Biochemist: The target is a glutathione S-transferase from the NPAAA clade, and the binder is an antibody Fv. How does the starting design sit?

Target: MEFFLYDGERQERAIKESLETLRVIENQSGLSEKMFISGNTIGLADIALGWVAHILPVMEEIVGVKFITIDAFPNLHSWMKNFLEIPAVKDNLPPHELLVEYYREKRKVFLAMAFHHHHHH

Starting design: VH: EVQLVQSGAEVKKPGESLKISCQAFGYPFFNYLTEWIRQMPGQGLEWIGLILTFYGLSNYNENFKGQATLSADKSSSTAYLQWSSLKASDTAMYFCARREFFFFFLFVSHYWGQGTMVTVSS VL: DVVMTQTPLSLPVTPGEPASISCTSGQSVKESFLFSYVHWYLQKPGQSPKLLIYKVSNRASGVPDRFSGSGSGTDFTLKISRVEAEDVGVYFCSQDILFSPTFGQGTKLEIK

Structure prediction before any mutation:
């Protein structure tokens, strides 16, 4: 979340840490052989990480970074598609543009509050 | 401010069902996991399960499958715990909590409701 | 299920003295992409648990620096450098493996 909630040096460090975590999931989850982290059906790990499939792309668009590409993270990319096709997910997914506007406004508020904090410490 | 406000205390008899609520304030109510934990009198904490409220996807502690049911209402920002066929041993304080995703390791904020006391006695 | 064992279960302390609480997991942190994390909570009398230390050693917001956490593998420790009266309550460690947390039994810290 820090890559979304901050900018500058703190954001750059958060981007690096996020990429390292995504690489671990990509290489060690077994997703090359499975539809989901838990196997052929979703389990606790998929539910806990499900926001990656839907919210992370929104945050990437707002910040102007790209973590998950088919070239760099083919297994995660496939997992994200599989997760979004789950009927409960597909039926409840808000329109993309509404999510982008919502998170853009939340980021503006957070950055304004964090600016005052950082400059006076 | 982040707040989780739970429904009031309940007194039940064995065999009755339970439905308690947890209303979220100050956050996007479907962007986080809501989990439930109970604490029996004078004892430790037991994790019951979690729900990804955005999609209604839930998973449970194996010890409580078939007894506990988690649900959420998007319009009221409220999560629910239902418990079928209560026993005296289900007497506990029931907490809801919001868990941050550990995936980014950048910030852990774990907000707890005030608890709902449930007493099951003959 | 991963068992988290706390010692001691009861910890009477004289104000101003140090305190130490141990937590041992029945299963080591593994090289899984889903990391196991140890956290510490404080439940003050009549309150819900509150996060004290997350990811072994990081203090939560507003937590005084007299609290510190350490450990690796199966063994984890919470230390209070100088106990104050406001530190009274029950301390819980927890461990997450694949988002399925287990908690220690709790350590009741009391003023002598």
């Amino acid at each position: 979340m820090e890559f979304f909630l901050y900018d500058g040096e703190r954001q750059e460090r958060a981007i690096k840490e996020s990429l390292e975590t995504l690489r671990v999931i990509e290489n060690q989850s077994g997703l090359s052989e499975k539809m989901f982290i838990s196997g052929n059906t979703i389990g606790l790990a998929d539910i806990a990480l499900g926001w990656v499939a839907h919210i992370l792309p929104v945050m990437e668009e707002i910040v102007g970074v790209k973590f998950i590409t088919i070239d760099a993270f083919p297994n995660l990319h496939s997992w994200m598609k599989n997760f979004l096709e789950i009927p409960a997910v597909k039926d409840n997914l808000p329109p993309h543009e509404l999510l982008v506007e919502y998170y853009r406004e939340k980021r503006k508020v957070f950055l304004a509050m964090a600016f005052h904090h950082h400059h006076h410490h | 401010e982040v707040q989780l406000v739970q429904s009031g205390a309940e007194v039940k008899k064995p065999g009755e069902s339970l439905k308690i609520s947890c209303q979220a304030f100050g956050y996007p109510f479907f962007n986080y996991l809501t989990e439930w934990i109970r604490q029996m009198p004078g004892q430790g904490l037991e994790w019951i399960g979690l729900i990804l409220t955005f999609y209604g996807l839930s998973n449970y502690n194996e010890n409580f499958k078939g007894q506990a049911t988690l649900s959420a209402d998007k319009s009221s920002s409220t999560a629910y715990l239902q418990w079928s066929s209560l026993k005296a041993s289900d007497t506990a304080m029931y907490f809801c909590a919001r868990r941050e995703f550990f995936f980014f390791f950048l910030f852990v904020s774990h907000y707890w409701g005030q608890g709902t006391m449930v007493t099951v006695s003959s | 299920d991963v068992v988290m064992t706390q010692t001691p279960l009861s910890l009477p302390v004289t104000p101003g003295e140090p305190a130490s609480i141990s937590c041992t997991s029945g299963q080591s942190v593994k090289e899984s992409f889903l990391f196991s994390y140890v956290h510490w909570y404080l439940q003050k009398p009549g309150q819900s648990p509150k996060l004290l230390i997350y990811k072994v050693s990081n203090r939560a917001s507003g937590v005084p620096d007299r609290f510190s956490g350490s450990g690796s593998g199966t063994d984890f420790t919470l230390k209070i450098s100088r106990v104050e009266a406001e530190d009274v309550g029950v301390y819980f460690c927890s461990q997450d493996i694949l988002f399925s947390p287990t908690f220690g039994q709790g350590t009741k810290l009391e003023i002598k």

Structural biologist: Mostly against helices. Heavy Y55 in CDR-H2 hydrogen-bonds to target H54, heavy F101 and F104 in CDR-H3 meet target W51, and light F99 covers target L44, A45, A48 and L49. Numbering is sequential along each chain, and residues without a heavy or light label are the target's. All structures and binding outcomes here are computed, not measured.

Biochemist: Are heavy L106R and light L34Y together a help, a hindrance, or neither?

Structural biologist: A predicted hindrance. In the parent, heavy L106 in CDR-H3 has no stable contact and light L34 in CDR-L1 only grazes L49. The variant cannot be placed reliably, and such sparse contacts don't explain why.

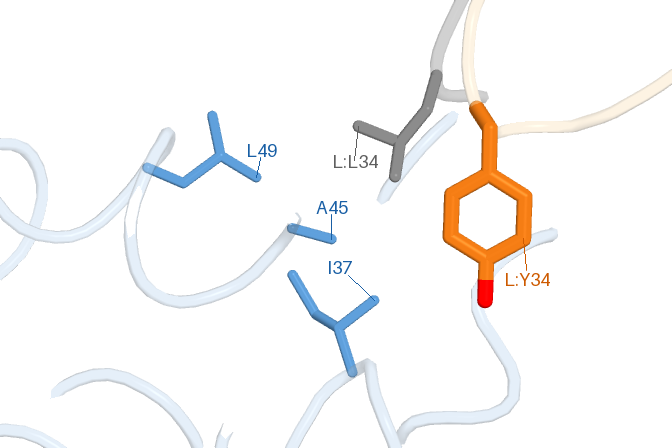
Light L34Y near target I37, A45 and L49, with the old side chain gray, the new one orange and target residues blue. These views use one predicted model apiece and draw its polar contacts as dashes; only those that persist from model to model count as bonds in the text.

Biochemist: Suppose heavy P28I and Y55W are introduced. What happens to binding?

Structural biologist: It is predicted to weaken sharply, leaving no dependable pose. Heavy P28 in CDR-H1 rests against Y102, while heavy Y55 nestles among H54, F83, V89 and N92. Tryptophan may be too bulky there, though either substitution could be responsible.

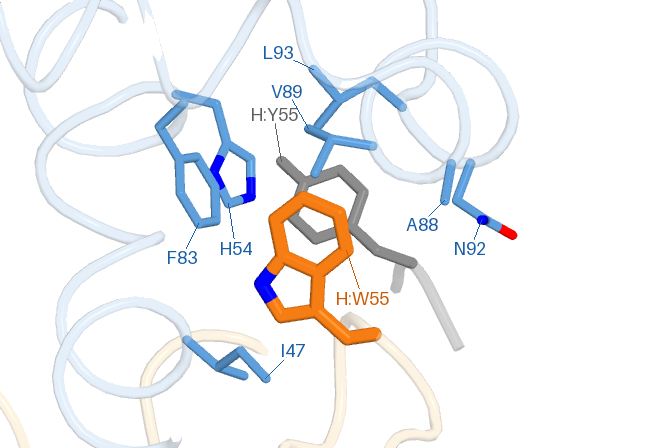
Heavy Y55W with target H54, F83, V89 and N92.

Biochemist: Does the variant with heavy F30V and N31P hold on more tightly?

Structural biologist: Seemingly yes, by prediction, and it becomes the parent. In CDR-H1, heavy F30 has no lasting contact, whereas valine reaches Y102 and Y103. Heavy position 31 trades a hydrogen bond to Y103 for proline's contact with H54. A smaller side chain and stiffer backbone may together seat the loop better.

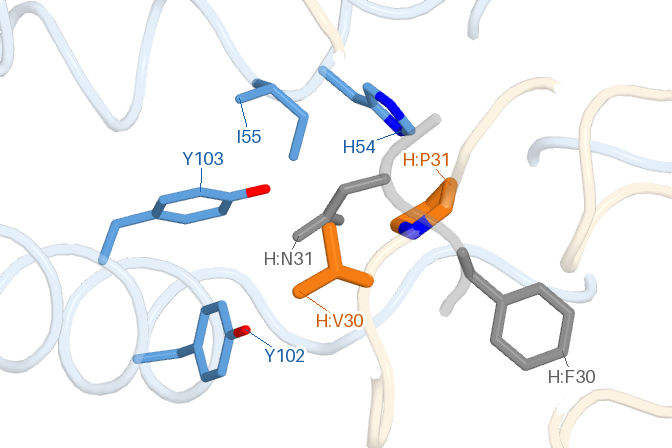
Heavy F30V and N31P with target H54, Y102 and Y103.

Biochemist: What is your verdict on heavy Y55I with light F99M?

Structural biologist: A major hindrance in the prediction, with no reliable placement. Both remove well-engaged rings: heavy Y55 by H54 and V89, and light F99 in CDR-L3 over L44 and L49. Aliphatic replacements may not cover those surfaces as well.

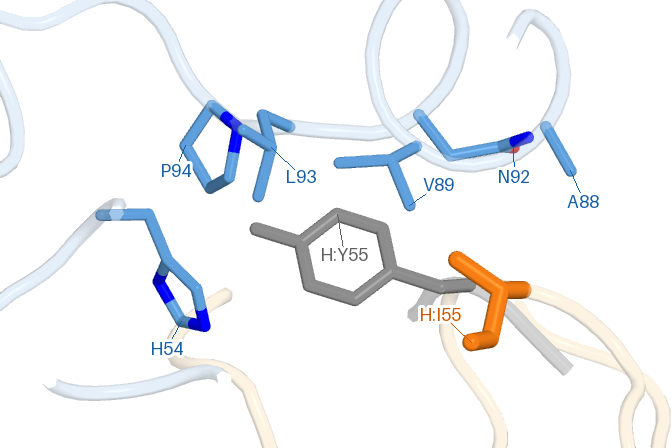
Heavy Y55I with target H54, A88, V89 and N92.

Biochemist: Suppose heavy Y55I comes with heavy L33H instead?

Structural biologist: Predicted binding weakens, and the pose moves. Isoleucine keeps only A88 from the tyrosine's pocket and cannot hydrogen-bond to H54. In CDR-H1, the more polar histidine loses the leucine's contact with A48.

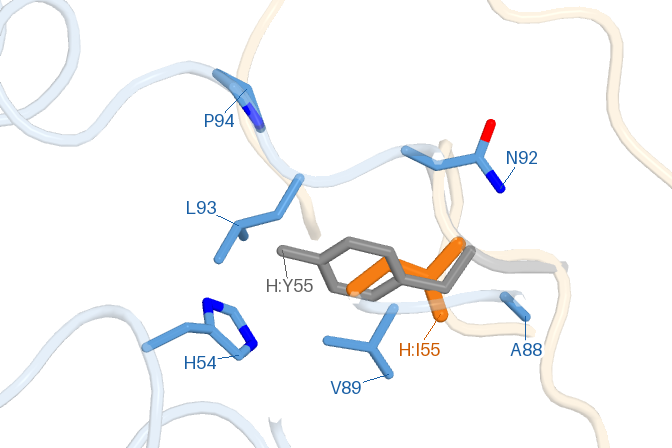
Heavy Y55I with target H54, A88 and L93.

Biochemist: Do heavy P28D and P31T tighten the hold?

Structural biologist: Seemingly not; the modelled grip loosens greatly. Heavy position 28 has no stable contact either way, but threonine loses the proline's contact with H54. The binder shifts, and heavy V30 leaves Y102 and Y103. Removing both prolines may relax CDR-H1 too much.

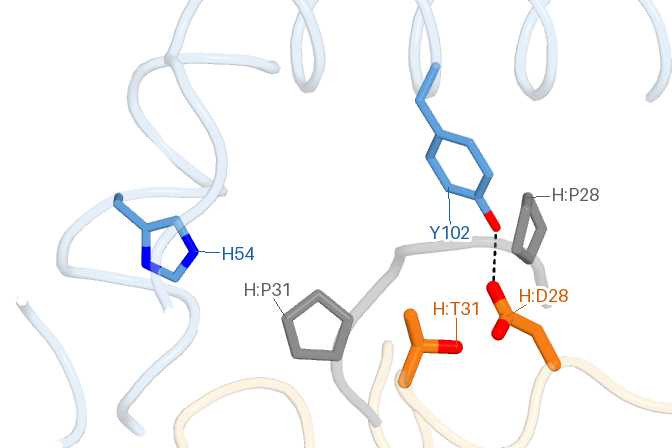
Heavy P28D and P31T near target H54 and Y102.

Biochemist: Heavy P31D with light F99L: help, hindrance, or neither?

Structural biologist: A large predicted hindrance, without a trustworthy pose. Aspartate puts charge where proline meets H54, and leucine offers less surface than phenylalanine to L44, A45, A48 and L49. Either could matter.

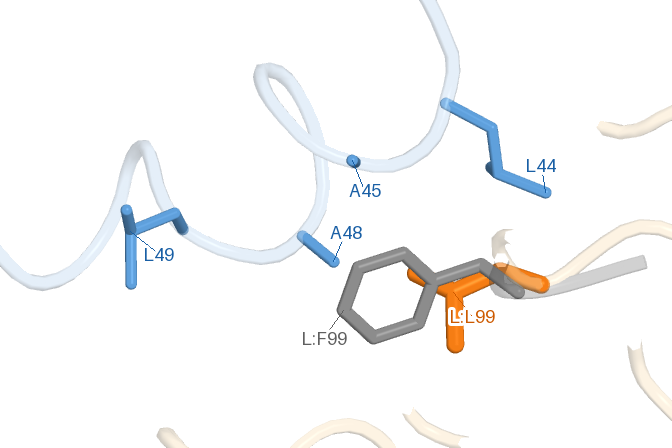
Light F99L with target L44, A45, A48 and L49.

Biochemist: What happens with heavy Y55N and F101Y?

Structural biologist: Binding is expected to fall steeply, and no convincing pose emerges. Asparagine is probably too short to fill the tyrosine's pocket by H54, while heavy position 101 gains a hydroxyl where phenylalanine lies against W51.

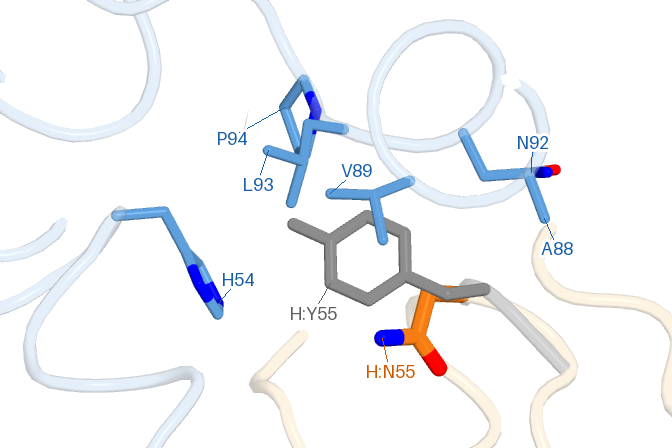
Heavy Y55N with target H54, V89 and N92.

Biochemist: Does heavy Y55N hold more tightly when paired with heavy F103D?

Structural biologist: Seemingly not; the predicted grip is far looser, its placement uncertain. Besides losing the tyrosine, it puts a charge where heavy F103 in CDR-H3 touches F3, S18 and L56, a largely nonpolar patch.

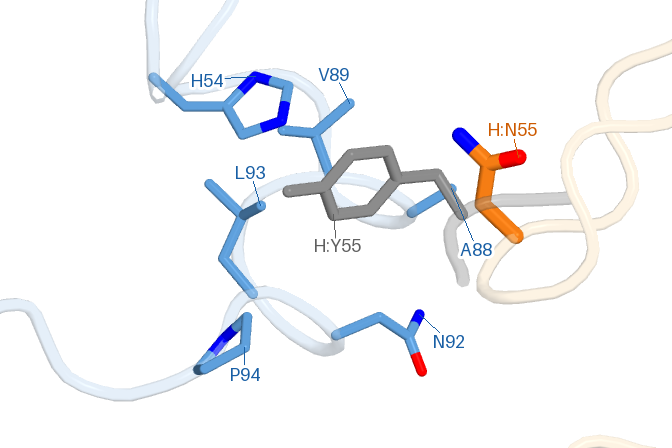
Heavy Y55N with target H54, A88 and L93.

Biochemist: Your verdict on heavy F102A with light F33Y?

Structural biologist: A predicted help, and this becomes the parent. Heavy F102 in CDR-H3 has no settled partner, whereas alanine touches M1. In CDR-L1, the light tyrosine keeps Q28 and S29 but loses I37. Shedding an idle ring may help, as may a hydroxyl near polar neighbours; this step cannot separate them.

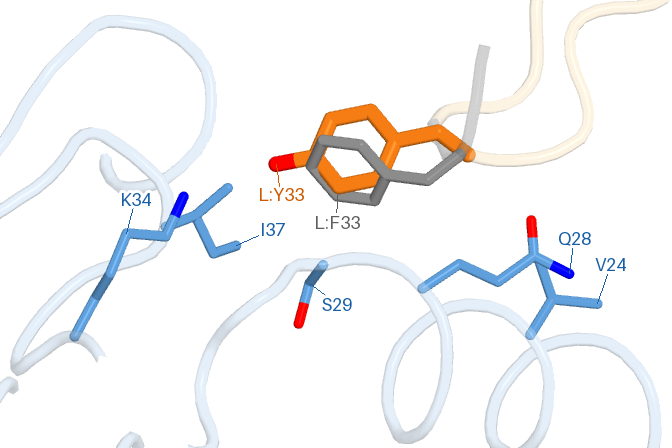
Light F33Y with target Q28, S29 and I37.

Biochemist: Suppose heavy V30F and S58P go in?

Structural biologist: Binding is predicted to weaken greatly, with a displaced pose. The restored phenylalanine loses the valine's contacts with L99 and Y102, suggesting it fits poorly. Heavy position 58 only brushes I47 either way, but proline could distort CDR-H2.

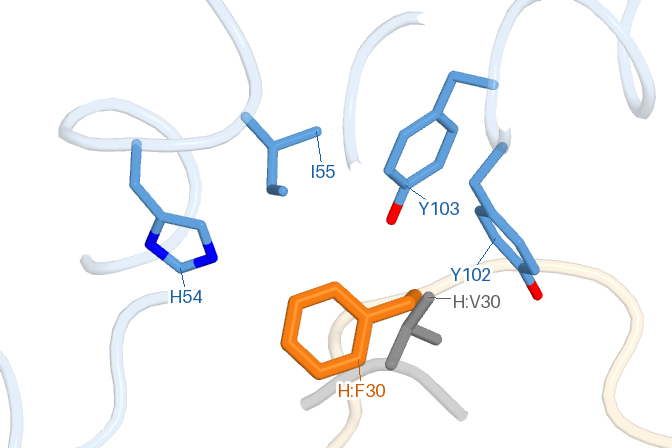
Heavy V30F near target Y102 and Y103, with the old binder laid onto the new pose.

Biochemist: Do heavy Y55N and F101E give a tighter hold?

Structural biologist: Seemingly not; the computed grip loosens drastically, and no pose is credible. The ring by H54 is gone, and glutamate brings charge where phenylalanine meets the nonpolar W51.

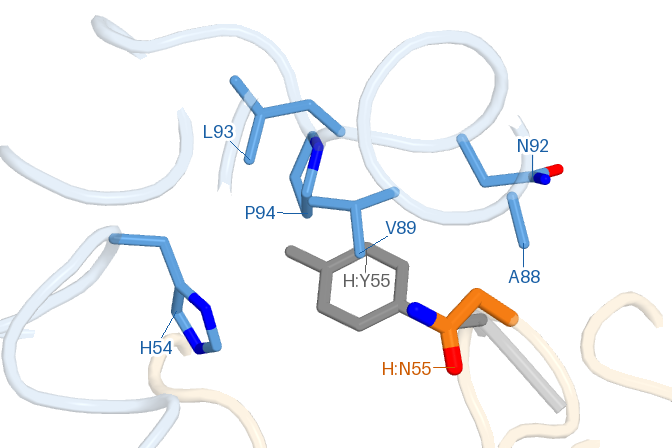
Heavy Y55N with target H54, N92 and P94, the variant laid onto the parent's pose.

Biochemist: Are heavy F29Y and N59A a help or a hindrance?

Structural biologist: A predicted help, and both carry forward. Heavy position 29 in CDR-H1 still only skims L98. In CDR-H2, alanine keeps the asparagine's contact with L44 and plausibly suits that greasy neighbour better. Elsewhere heavy L33 gains I47, heavy F105 gains W51 and heavy F107 gains L49. Neither substitution earns the credit alone.

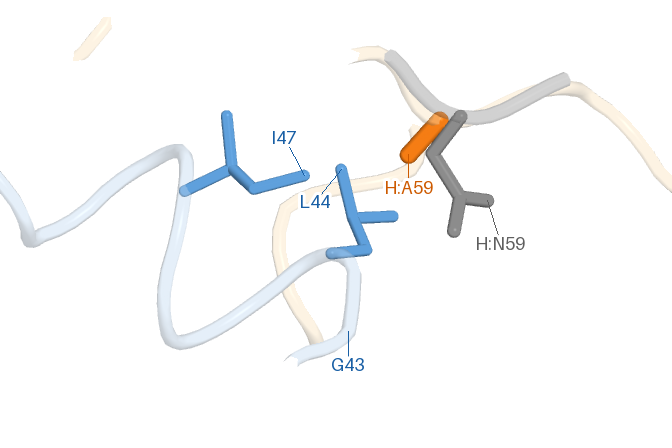
Heavy N59A with target G43, L44 and I47.

Biochemist: What would heavy L50V and E100A do?

Structural biologist: Weaken predicted binding severely. Valine in CDR-H2 retains the leucine's contacts with L44 and I47, but alanine in CDR-H3 removes the salt bridge to K106. The binder shifts, and CDR-H1 loses L99, Y102 and H54. The missing charge pair is a plausible cause, though not isolated.

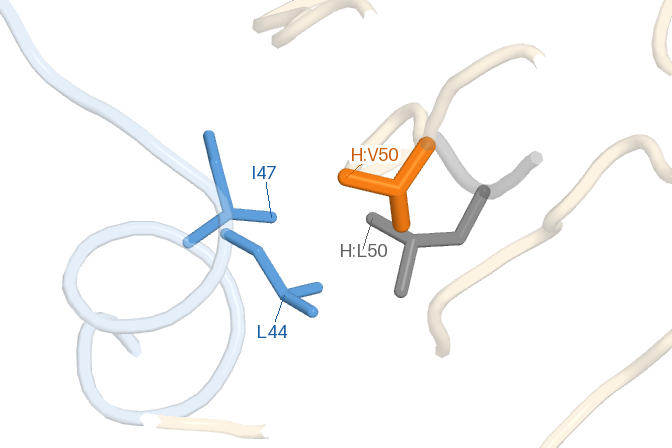
Heavy L50V with target L44 and I47.

Biochemist: Does the variant with heavy P31R and light Y54N hold more tightly?

Structural biologist: Seemingly not; its predicted grip is much looser and the pose changes. Proline touches H54 and P94, while the long, charged arginine finds no steady partner. Light Y54, in the framework, loses only a glancing contact with E2, so the arginine looks likelier to be responsible.

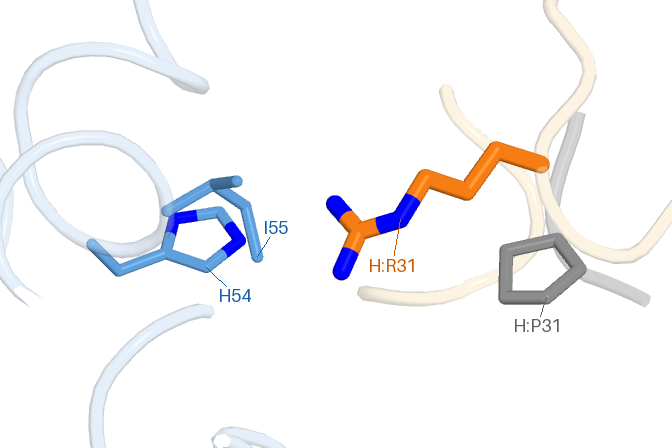
Heavy P31R near target H54 and I55, with the old binder laid onto the new pose.

Biochemist: And your verdict on heavy Y55F with L57I?

Structural biologist: A predicted hindrance. Phenylalanine keeps the tyrosine's packing but lacks its hydrogen bond to H54. Isoleucine keeps I42 and I47 while exchanging F83 for A88. The hydroxyl probably contributes, although both changes come together.

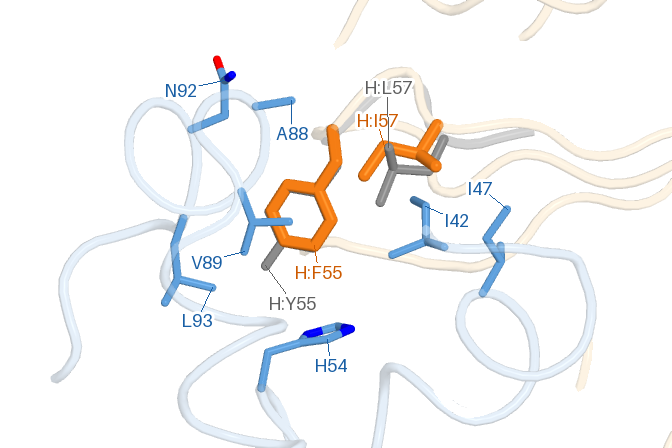
Heavy Y55F and L57I with target I42, I47, H54 and A88.

Biochemist: Which design comes out best overall?

Structural biologist: The one carrying heavy F29Y, F30V, N31P, N59A and F102A with light F33Y. It is predicted to bind far better than the start, with a confidently modelled interface.

Final design: VH: EVQLVQSGAEVKKPGESLKISCQAFGYPYVPYLTEWIRQMPGQGLEWIGLILTFYGLSAYNENFKGQATLSADKSSSTAYLQWSSLKASDTAMYFCARREFAFFFLFVSHYWGQGTMVTVSS VL: DVVMTQTPLSLPVTPGEPASISCTSGQSVKESYLFSYVHWYLQKPGQSPKLLIYKVSNRASGVPDRFSGSGSGTDFTLKISRVEAEDVGVYFCSQDILFSPTFGQGTKLEIK

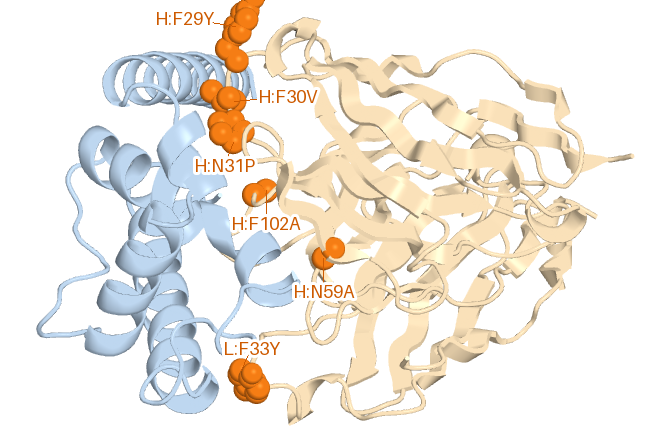
The whole final complex, with the target pale blue, the binder pale orange and side chains that differ from the start as orange spheres.

Biochemist: So what does this target want?

Structural biologist: The predictions favor broad hydrophobic coverage with a few polar anchors. That means phenylalanines at heavy 101, 104, 105 and 107 around W51 and at light 99 over L44 to L49, with leucines at heavy 33, 50 and 57 against I47. They favor tyrosine at heavy 55, offering both ring and hydroxyl to H54, and glutamate at heavy 100 facing K106. Compact residues suit heavy 30, 31, 59 and 102.

They disfavor replacing heavy Y55, adding bulk at heavy 30, putting polar or charged residues in place of heavy P31, and swapping interface rings for acids or aliphatic chains. Since the substitutions come in pairs, each single-position preference remains an inference.